# Nanobody substitutions against a Gloeocapsopsis zinc/iron-chelating domain-containing protein

Target sequence: MATWHCVKQCGACCNLDPADRPDIEDYLSPAELELYFSMVGENGWCINYDRVTRECRIYPDRPRFCRVEPAIFQEMYSIFPEELNDFAIECCQQQISGVYGDRSLEMLRFEQATKD

Starting nanobody (VHH): DVQLVESGGGVVQPGGSLRLSCVASGYGVRHFTMGWYRQAPGKEREKVAHINTGGDTDYADSAKGRFTISRDESKNTVYLQMNSLRPEDTAAYYCRASSFWGRFEYWGQGTLVTVSS

Computed backbone of the complex, before any changes:
Amino acid sequence: MATWHCVKQCGACCNLDPADRPDIEDYLSPAELELYFSMVGENGWCINYDRVTRECRIYPDRPRFCRVEPAIFQEMYSIFPEELNDFAIECCQQQISGVYGDRSLEMLRFEQATKD
Amino acid sequence: DVQLVESGGGVVQPGGSLRLSCVASGYGVRHFTMGWYRQAPGKEREKVAHINTGGDTDYADSAKGRFTISRDESKNTVYLQMNSLRPEDTAAYYCRASSFWGRFEYWGQGTLVTVSS
Repeated sequence: MATWHCVKQCGACCNLDPADRPDIEDYLSPAELELYFSMVGENGWCINYDRVTRECRIYPDRPRFCRVEPAIFQEMYSIFPEELNDFAIECCQQQISGVYGDRSLEMLRFEQATKD
Repeated sequence: DVQLVESGGGVVQPGGSLRLSCVASGYGVRHFTMGWYRQAPGKEREKVAHINTGGDTDYADSAKGRFTISRDESKNTVYLQMNSLRPEDTAAYYCRASSFWGRFEYWGQGTLVTVSS
């Protein structure tokens, strides 16, 4: 059984490159869109992403669209609570694959960390 | 992997109607932004309609009032009902699925619509 949790020093969700999200208006409110674009930094990386530590500087205070939480995923993706675990794993895998690649160290770490 | 297969294209007279279908496999259509795009020969591919995960729809100006996007989760299918067709609607029509996460989008191979006398 795989169990989702956020893998430290992954960083994949901090790549906010708008070119990768052409349908972002379908997921975010106008206010959230403004916040999202204000966070987009050099080469698409979030301005709050610390490249040395590979951590988000505002992790406890992340905006809604950066969190894996039951109510948020239900609102954004129509995911019921019992579906959250498997869907969150898939979302993270897709993001890691897009940023780092399918055979990356980051993917290996994520898959090992989500095993039982 | 998500695979998308379109059907329902054909030849129809001006003023006619067609319903396009896009059957998905892999993941359910409710969890993605689903859309229809079209490309006429020599033209850029253009958006026709989108339906988001909450069921909200958005249409290109050329489609408003004539086309309706919908989905049937039980058949994992997205539809484009096209009414009052015009010759300028002649194009290859493509189904698209995209997510907020990752860099992946998925396209079908397309279905041809020809509107002519």

The site is mostly helical. Target Tyr27, Phe73, Tyr77 and Phe87 offer aromatic surface, while Asp20, Asp23, Asp26, Glu83 and Glu90 supply negative charge. All structures and binding outcomes here are computed, not measured.

Numbering runs sequentially along each chain, without an antibody scheme. Substitutions are always in the binder, and each design is compared with the parent sequence, the best so far.

## Design 1: Trp101 to Asn

Should the binder carry Trp101 to Asn, its predicted affinity falls. In the parent, this CDR3 tryptophan lies against target Cys13, Phe73, Tyr77 and Cys91 and hydrogen-bonds to Tyr77. The variant cannot be placed reliably, plausibly because a small amide leaves that hydrophobic surface uncovered.

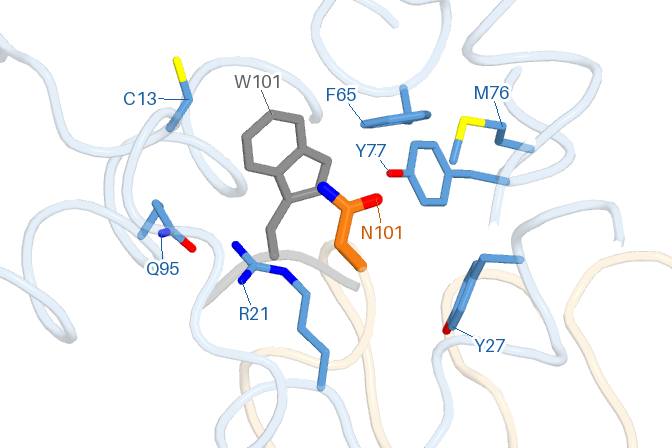
Trp101 to Asn overlaid on the parent pose near target Cys13 and Tyr77, with the old side chain gray, the new orange and target residues blue. Here and below, any dashes link polar atoms that lie close in one sampled model; some don't hold up in repeat predictions, and the text doesn't count them.

## Design 2: Gly102 to Ala

Against the parent sequence, Gly102 to Ala likely ties on binding. Alanine keeps the backbone hydrogen bond to target Gln95 and adds contact with Asp20 and Gln95. Losses elsewhere, including binder Trp101 against target Cys13, may offset this. The parent stays.

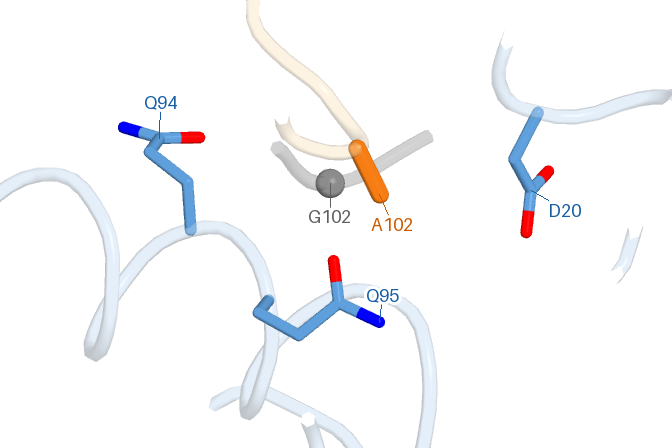
Gly102 to Ala beside target Asp20, Gln94 and Gln95.

## Design 3: His50 to Val, Arg96 to Lys, Ser98 to His, Arg103 to Leu

Once these substitutions are introduced, the binder is predicted to bind much more weakly. The original residues all engage target aspartates: His50 hydrogen-bonds to Asp26 and Ser98 to Asp23, while Arg96 and Arg103 form salt bridges with Asp23 and Asp20. No dependable pose emerges. Disrupting this polar network is a likely cause, though no substitution is isolated.

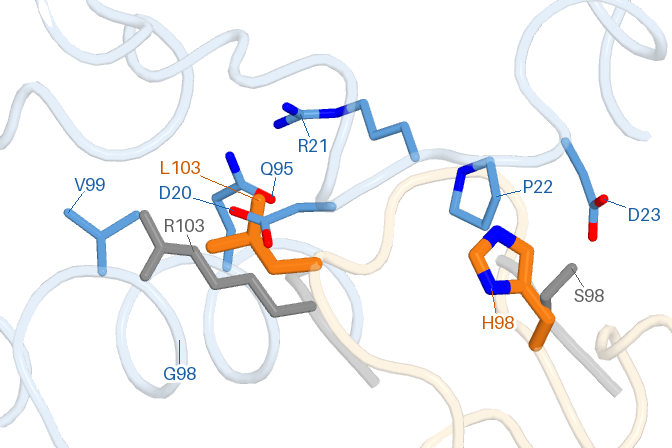
Arg103 to Leu and Ser98 to His near target Asp20 and Asp23.

## Design 4: Thr33 to Arg, Trp101 to Asn

Should the binder carry this pair, its expected affinity drops. Thr33 in CDR1 hydrogen-bonds to target Asp26 and Tyr27, and arginine might suit the nearby acids. The pose is uncertain, however, and there is no sign that it compensates for removing Trp101.

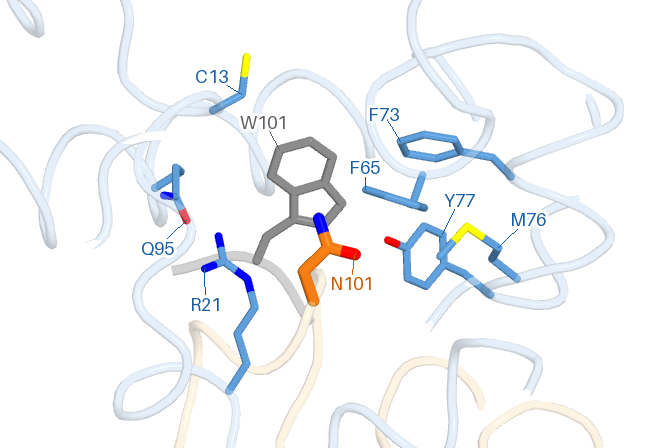
Trp101 to Asn overlaid on the parent pose near target Phe73 and Tyr77.

## Design 5: Thr33 to Tyr, Phe100 to Met

Against the parent sequence, this pair likely loses heavily on binding. Phe100 in CDR3 nestles among target Ile24, Tyr27, Leu28, Tyr36, Phe65 and Tyr77. Methionine may fill that space poorly, and tyrosine may crowd the place of Thr33, but without a reliable pose both explanations are tentative.

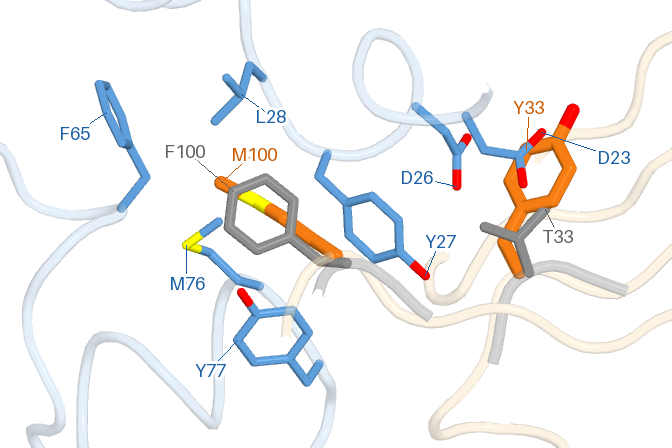
Phe100 to Met and Thr33 to Tyr near target Asp26, Tyr27 and Phe65.

## Design 6: His31 to Ile, Ser99 to Phe, Trp101 to Asn, Tyr106 to Arg

Once these substitutions are introduced, the modelled binder becomes tighter, and this is the new parent sequence. Ser99 only grazed target Tyr27, whereas Phe99 rests against Tyr27, Tyr77, Phe87 and Cys91. Asn101 hydrogen-bonds to the target Cys91 backbone. Ile31 gives up histidine's hydrogen bond to the target Tyr77 backbone but contacts Ser78, Ile79 and Phe87. Position 106 remains peripheral.

Phe99 covers part of the surface that Trp101 occupied, which may explain why asparagine is now tolerated. The gain can only be credited to the group.

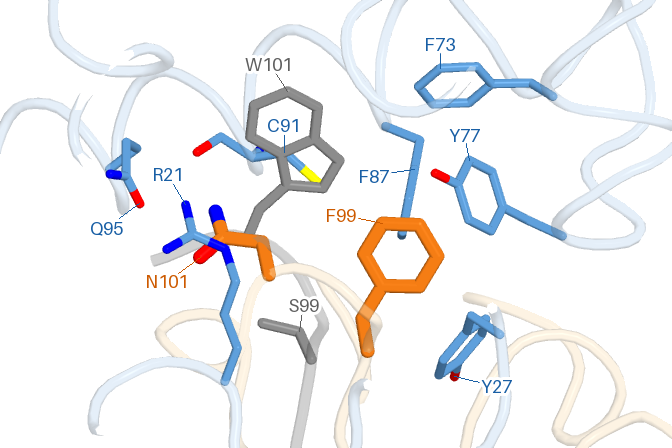
Trp101 to Asn and Ser99 to Phe near target Tyr77, Phe87 and Cys91.

## Design 7: Phe100 to Tyr

Should the binder carry Phe100 to Tyr, its predicted affinity rises. The pose shifts, and the ring leaves target Ile24, Tyr27, Leu28 and Phe65 for Phe73, Phe87 and Cys91, keeping Tyr77. Binder Asn101 gains a backbone hydrogen bond with target Asp23. The new hydroxyl has no evident partner, so the benefit probably comes from the rearrangement. Tyr100 is carried forward.

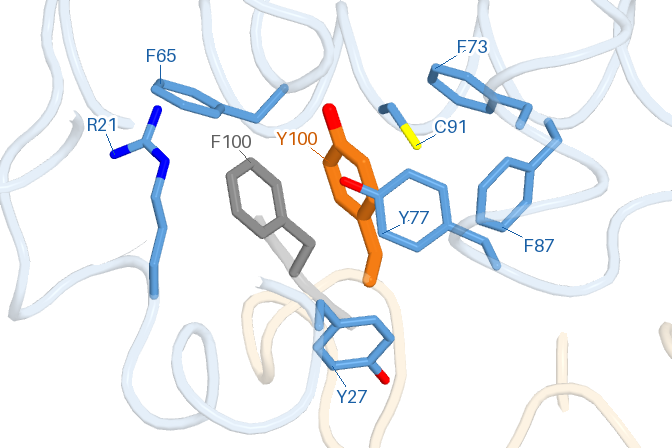
Phe100 to Tyr among target Phe65, Phe73, Tyr77 and Phe87.

## Design 8: Arg30 to Lys, Ile31 to Asp, Tyr100 to Phe, Phe104 to Lys

Against the parent sequence, this set likely loses on binding by a wide margin. Arg30 now forms a salt bridge with target Glu83, Ile31 touches Ser78 and Ile79, and Phe104 lies along Glu90, Cys91 and Gln94. Charging two hydrophobic positions while reverting Tyr100 could undo much of the fit, but the variant's placement is too uncertain to tell.

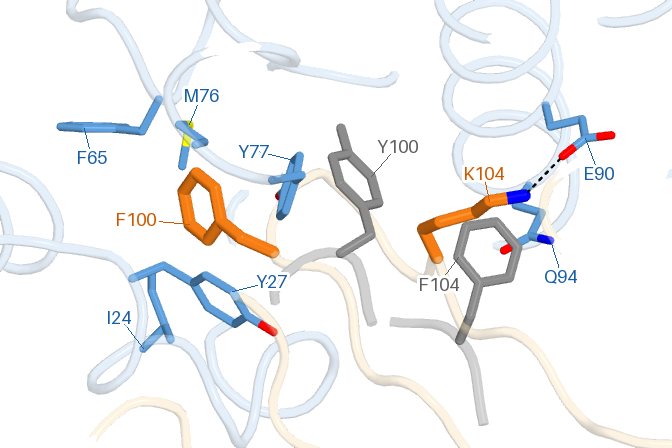
Tyr100 to Phe and Phe104 to Lys near target Tyr77, Glu90 and Gln94.

## Design 9: Asn52 to Lys, Thr53 to Ile

Once this pair is introduced, the binder is expected to bind more tightly. Neither CDR2 residue holds a steady contact in the parent. Lys52 now forms a salt bridge with target Asp26, and Ile53 leans on the target Tyr27. Both match their partners chemically, although their shares of the gain are unknown. This becomes the parent sequence.

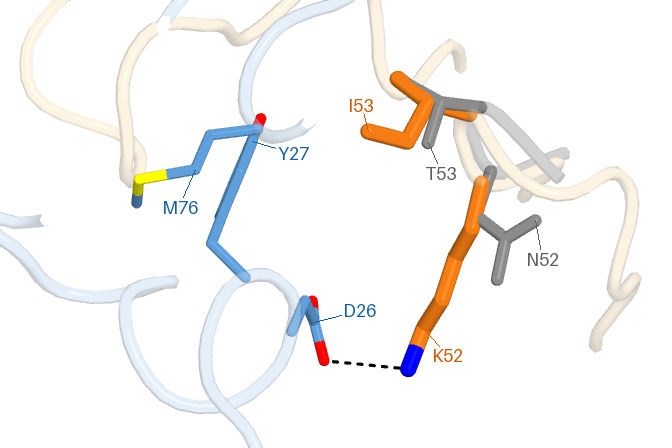
Thr53 to Ile and Asn52 to Lys beside target Asp26 and Tyr27.

## Design 10: Ile53 to Asn, Tyr100 to Phe

Should the binder carry these substitutions, its computed affinity falls sharply. Asn53 still touches target Tyr27 and adds a hydrogen bond to the Tyr77 backbone. The pose shifts, however, and Phe100 returns to target Ile24, Tyr27 and Leu28, abandoning Phe73, Phe87 and Cys91. This mirrors design 7 and points to the reversion, though Asn53 may contribute.

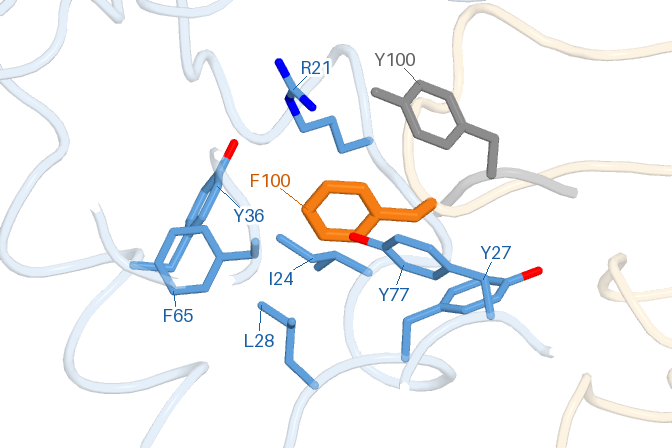
Tyr100 to Phe near target Ile24, Tyr27 and Leu28.

## Design 11: Tyr27 to Gly, Phe99 to Tyr, Asn101 to Ser, Gly102 to Val

Against the parent sequence, this set likely binds far more weakly, and no trustworthy pose emerges. Glycine removes the binder's Tyr27 ring from target Ile79, Glu83, Phe87 and Glu90. Serine shortens Asn101, which hydrogen-bonds to target Tyr77. Phe99, against target Phe87, and Gly102 both grow, so crowding is also possible.

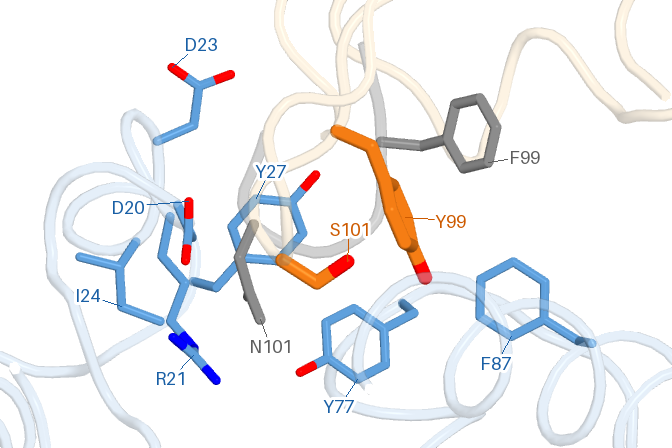
Asn101 to Ser and Phe99 to Tyr overlaid on the parent pose near target Asp23, Tyr77 and Phe87.

## Design 12: Tyr27 to Asn

Once Tyr27 to Asn is introduced, the binder is predicted to be much weaker. This CDR1 tyrosine covers target Ile79, Glu83 and Phe87 and hydrogen-bonds to Glu90. Asparagine can form hydrogen bonds but lacks the reach and the ring, which plausibly explains why the variant finds no reliable placement.

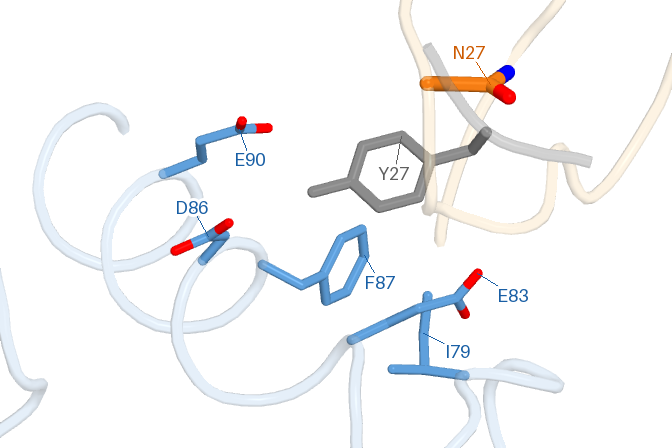
Tyr27 to Asn overlaid on the parent pose near target Ile79, Phe87 and Glu90.

## Design 13: Arg30 to His

Should the binder carry Arg30 to His, its predicted affinity drops steeply. Histidine preserves the hydrogen bond to the target Ser78 backbone and the contacts with Ser78 and Phe80. Shorter and mostly neutral, it loses the Glu83 salt bridge, a likely contributor. Binder Tyr27 also slips off target Ile79.

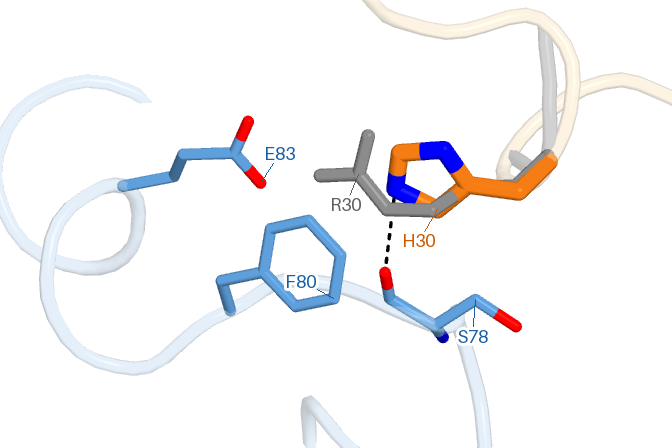
Arg30 to His beside target Ser78, Phe80 and Glu83.

## Design 14: Phe99 to Ile, Tyr100 to Ile

Against the parent sequence, this pair likely loses badly on binding. Ile99 keeps target Phe87 and adds Tyr77, but Ile100 leaves the Phe73, Tyr77, Phe87 and Cys91 patch for Tyr27 and Met76. The shifted pose also breaks binder Lys52's salt bridge and Ser98's hydrogen bond to target Asp23. Hydrophobicity alone seems insufficient here.

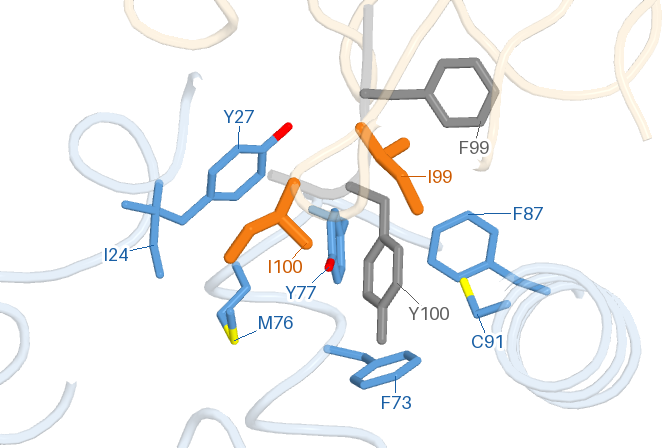
Tyr100 to Ile and Phe99 to Ile near target Met76, Tyr77 and Phe87.

## Design 15: Arg30 to Tyr, Arg103 to Thr

Once this pair is introduced, the modelled binder becomes far weaker. Tyr30 merely contacts target Ser78. Thr103 keeps hydrogen bonds to target Gln95 and the Gln94 backbone, but the salt bridges to Glu83 and Asp20 are both gone. The pose shifts, taking binder Tyr100 off target Phe73 and Phe87. The arginines may help hold the binder in register.

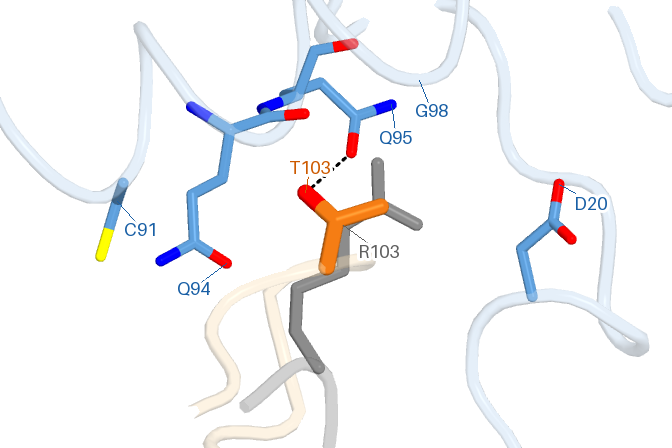
Arg103 to Thr near target Asp20, Gln94 and Gln95.

## Design 16: Arg30 to Gly, Phe99 to Trp

Should the binder carry this pair, its expected affinity declines. Gly30 only brushes target Ser78, and the larger Trp99 contacts Phe87 just as phenylalanine did. The Glu83 salt bridge is lost, yet the penalty is smaller than with His30. The contacts do not explain that difference.

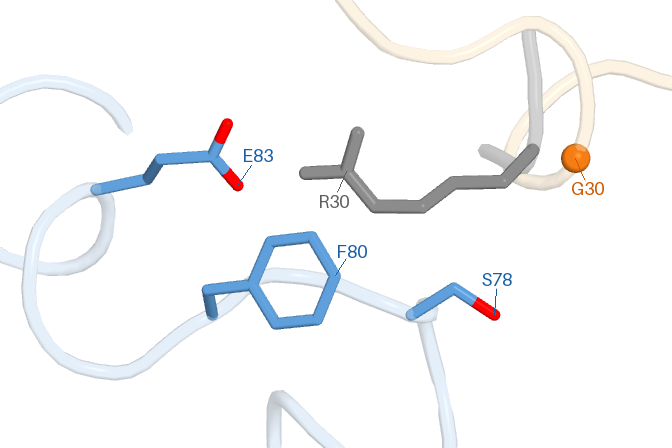
Arg30 to Gly beside target Ser78, Phe80 and Glu83.

## Design 17: Gly102 to Ala

Against the current parent sequence, Gly102 to Ala likely loses heavily on binding. Neither residue makes much contact, but the pose shifts: binder Tyr27 leaves target Ile79 and Glu83, and binder Tyr100 leaves Phe73. The same substitution tied in design 2, suggesting that the remodelled CDR3 has come to depend on glycine's small size or backbone freedom.

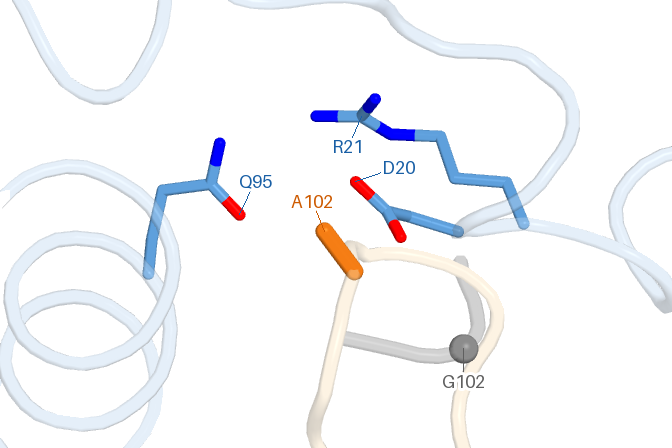
Gly102 to Ala near target Asp20, Arg21 and Gln95, with the parent overlaid on the new pose.

## Design 18: Tyr27 to Gln, Arg30 to Gly, Ile31 to Phe, Gly102 to Lys

Once these substitutions are introduced, the binder is predicted to be far weaker, with an uncertain pose. CDR1 gives up the ring facing target Phe87 and the charge facing Glu83, and gains bulk beside Ile79. Positions 27, 30 and 102 have each proved sensitive alone, so little can be inferred about Phe31.

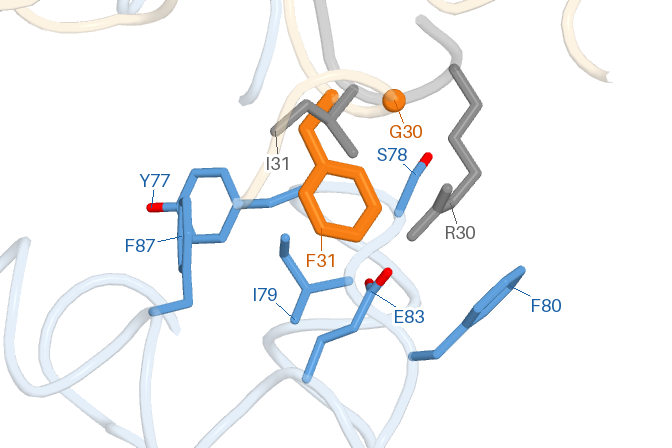
Ile31 to Phe and Arg30 to Gly overlaid on the parent pose near target Ser78, Ile79 and Glu83.

## Design 19: Gly102 to Asp

Should the binder carry Gly102 to Asp, its computed affinity falls a long way. Aspartate gains contact with target Pro22 and a backbone hydrogen bond with Asp20, but sits close to Asp20's negative charge. The pose shifts, and binder Tyr100 loses target Phe73 and Phe87. Repulsion may contribute, although neutral alanine's similar result suggests that losing glycine is the shared problem.

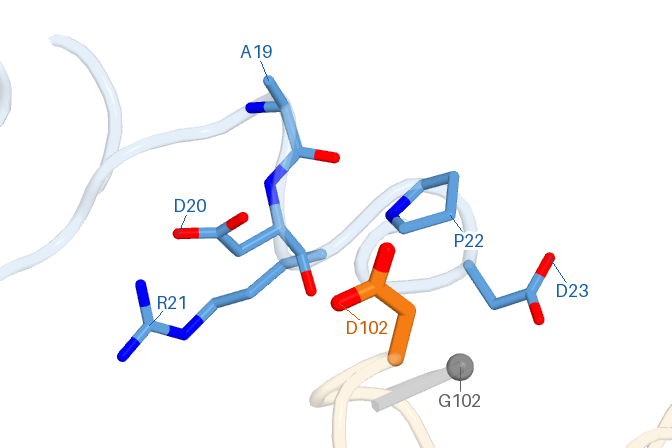
Gly102 to Asp near target Asp20, Pro22 and Asp23.

## The final sequence

Design 9 is the best overall: DVQLVESGGGVVQPGGSLRLSCVASGYGVRIFTMGWYRQAPGKEREKVAHIKIGGDTDYADSAKGRFTISRDESKNTVYLQMNSLRPEDTAAYYCRASFYNGRFERWGQGTLVTVSS

It carries His31 to Ile, Asn52 to Lys, Thr53 to Ile, Ser99 to Phe, Phe100 to Tyr, Trp101 to Asn and Tyr106 to Arg. Its interface is confidently modelled, and its predicted binding is far better than the starting nanobody's.

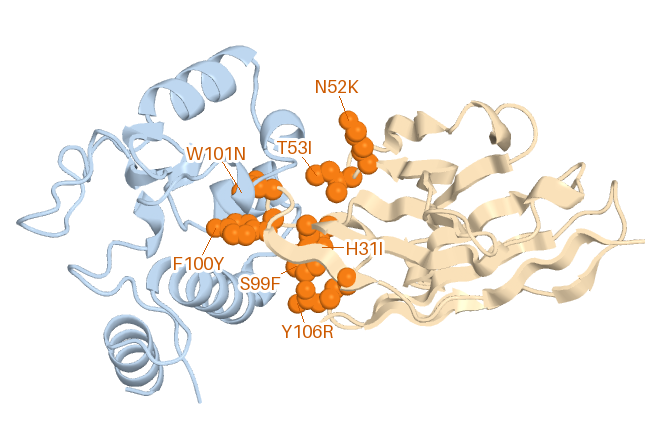
The final complex, with the target pale blue, the binder pale orange and side chains that differ from the start as orange spheres.

## What this target wants from a binder

The predictions favor an aromatic core. Binder Tyr100 sits against target Phe73, Tyr77, Phe87 and Cys91, while binder Phe99 and Tyr27 also meet Phe87, and Phe104 covers Cys91 and Gln94. Hydrophobic Ile31 and Ile53 extend the contact to target Ile79 and Tyr27, although neither is tested alone.

Around this core, they favor long, positive side chains facing the target's acids: Arg30 to Glu83, Lys52 to Asp26 and Arg103 to Asp20. Small polar residues complete the fit, with binder Ser98 hydrogen-bonding to target Asp23 and Asn101 to Asp23 and Tyr77. Position 102 does best as glycine in this pose.

The predictions disfavor removing the ring at binder position 27, replacing Tyr100 even with phenylalanine, neutralizing the salt-bridging arginines, or adding a side chain at 102. They also depend on context: Asn101 lowers predicted affinity in the starting sequence, yet belongs to the best design once its neighbours change.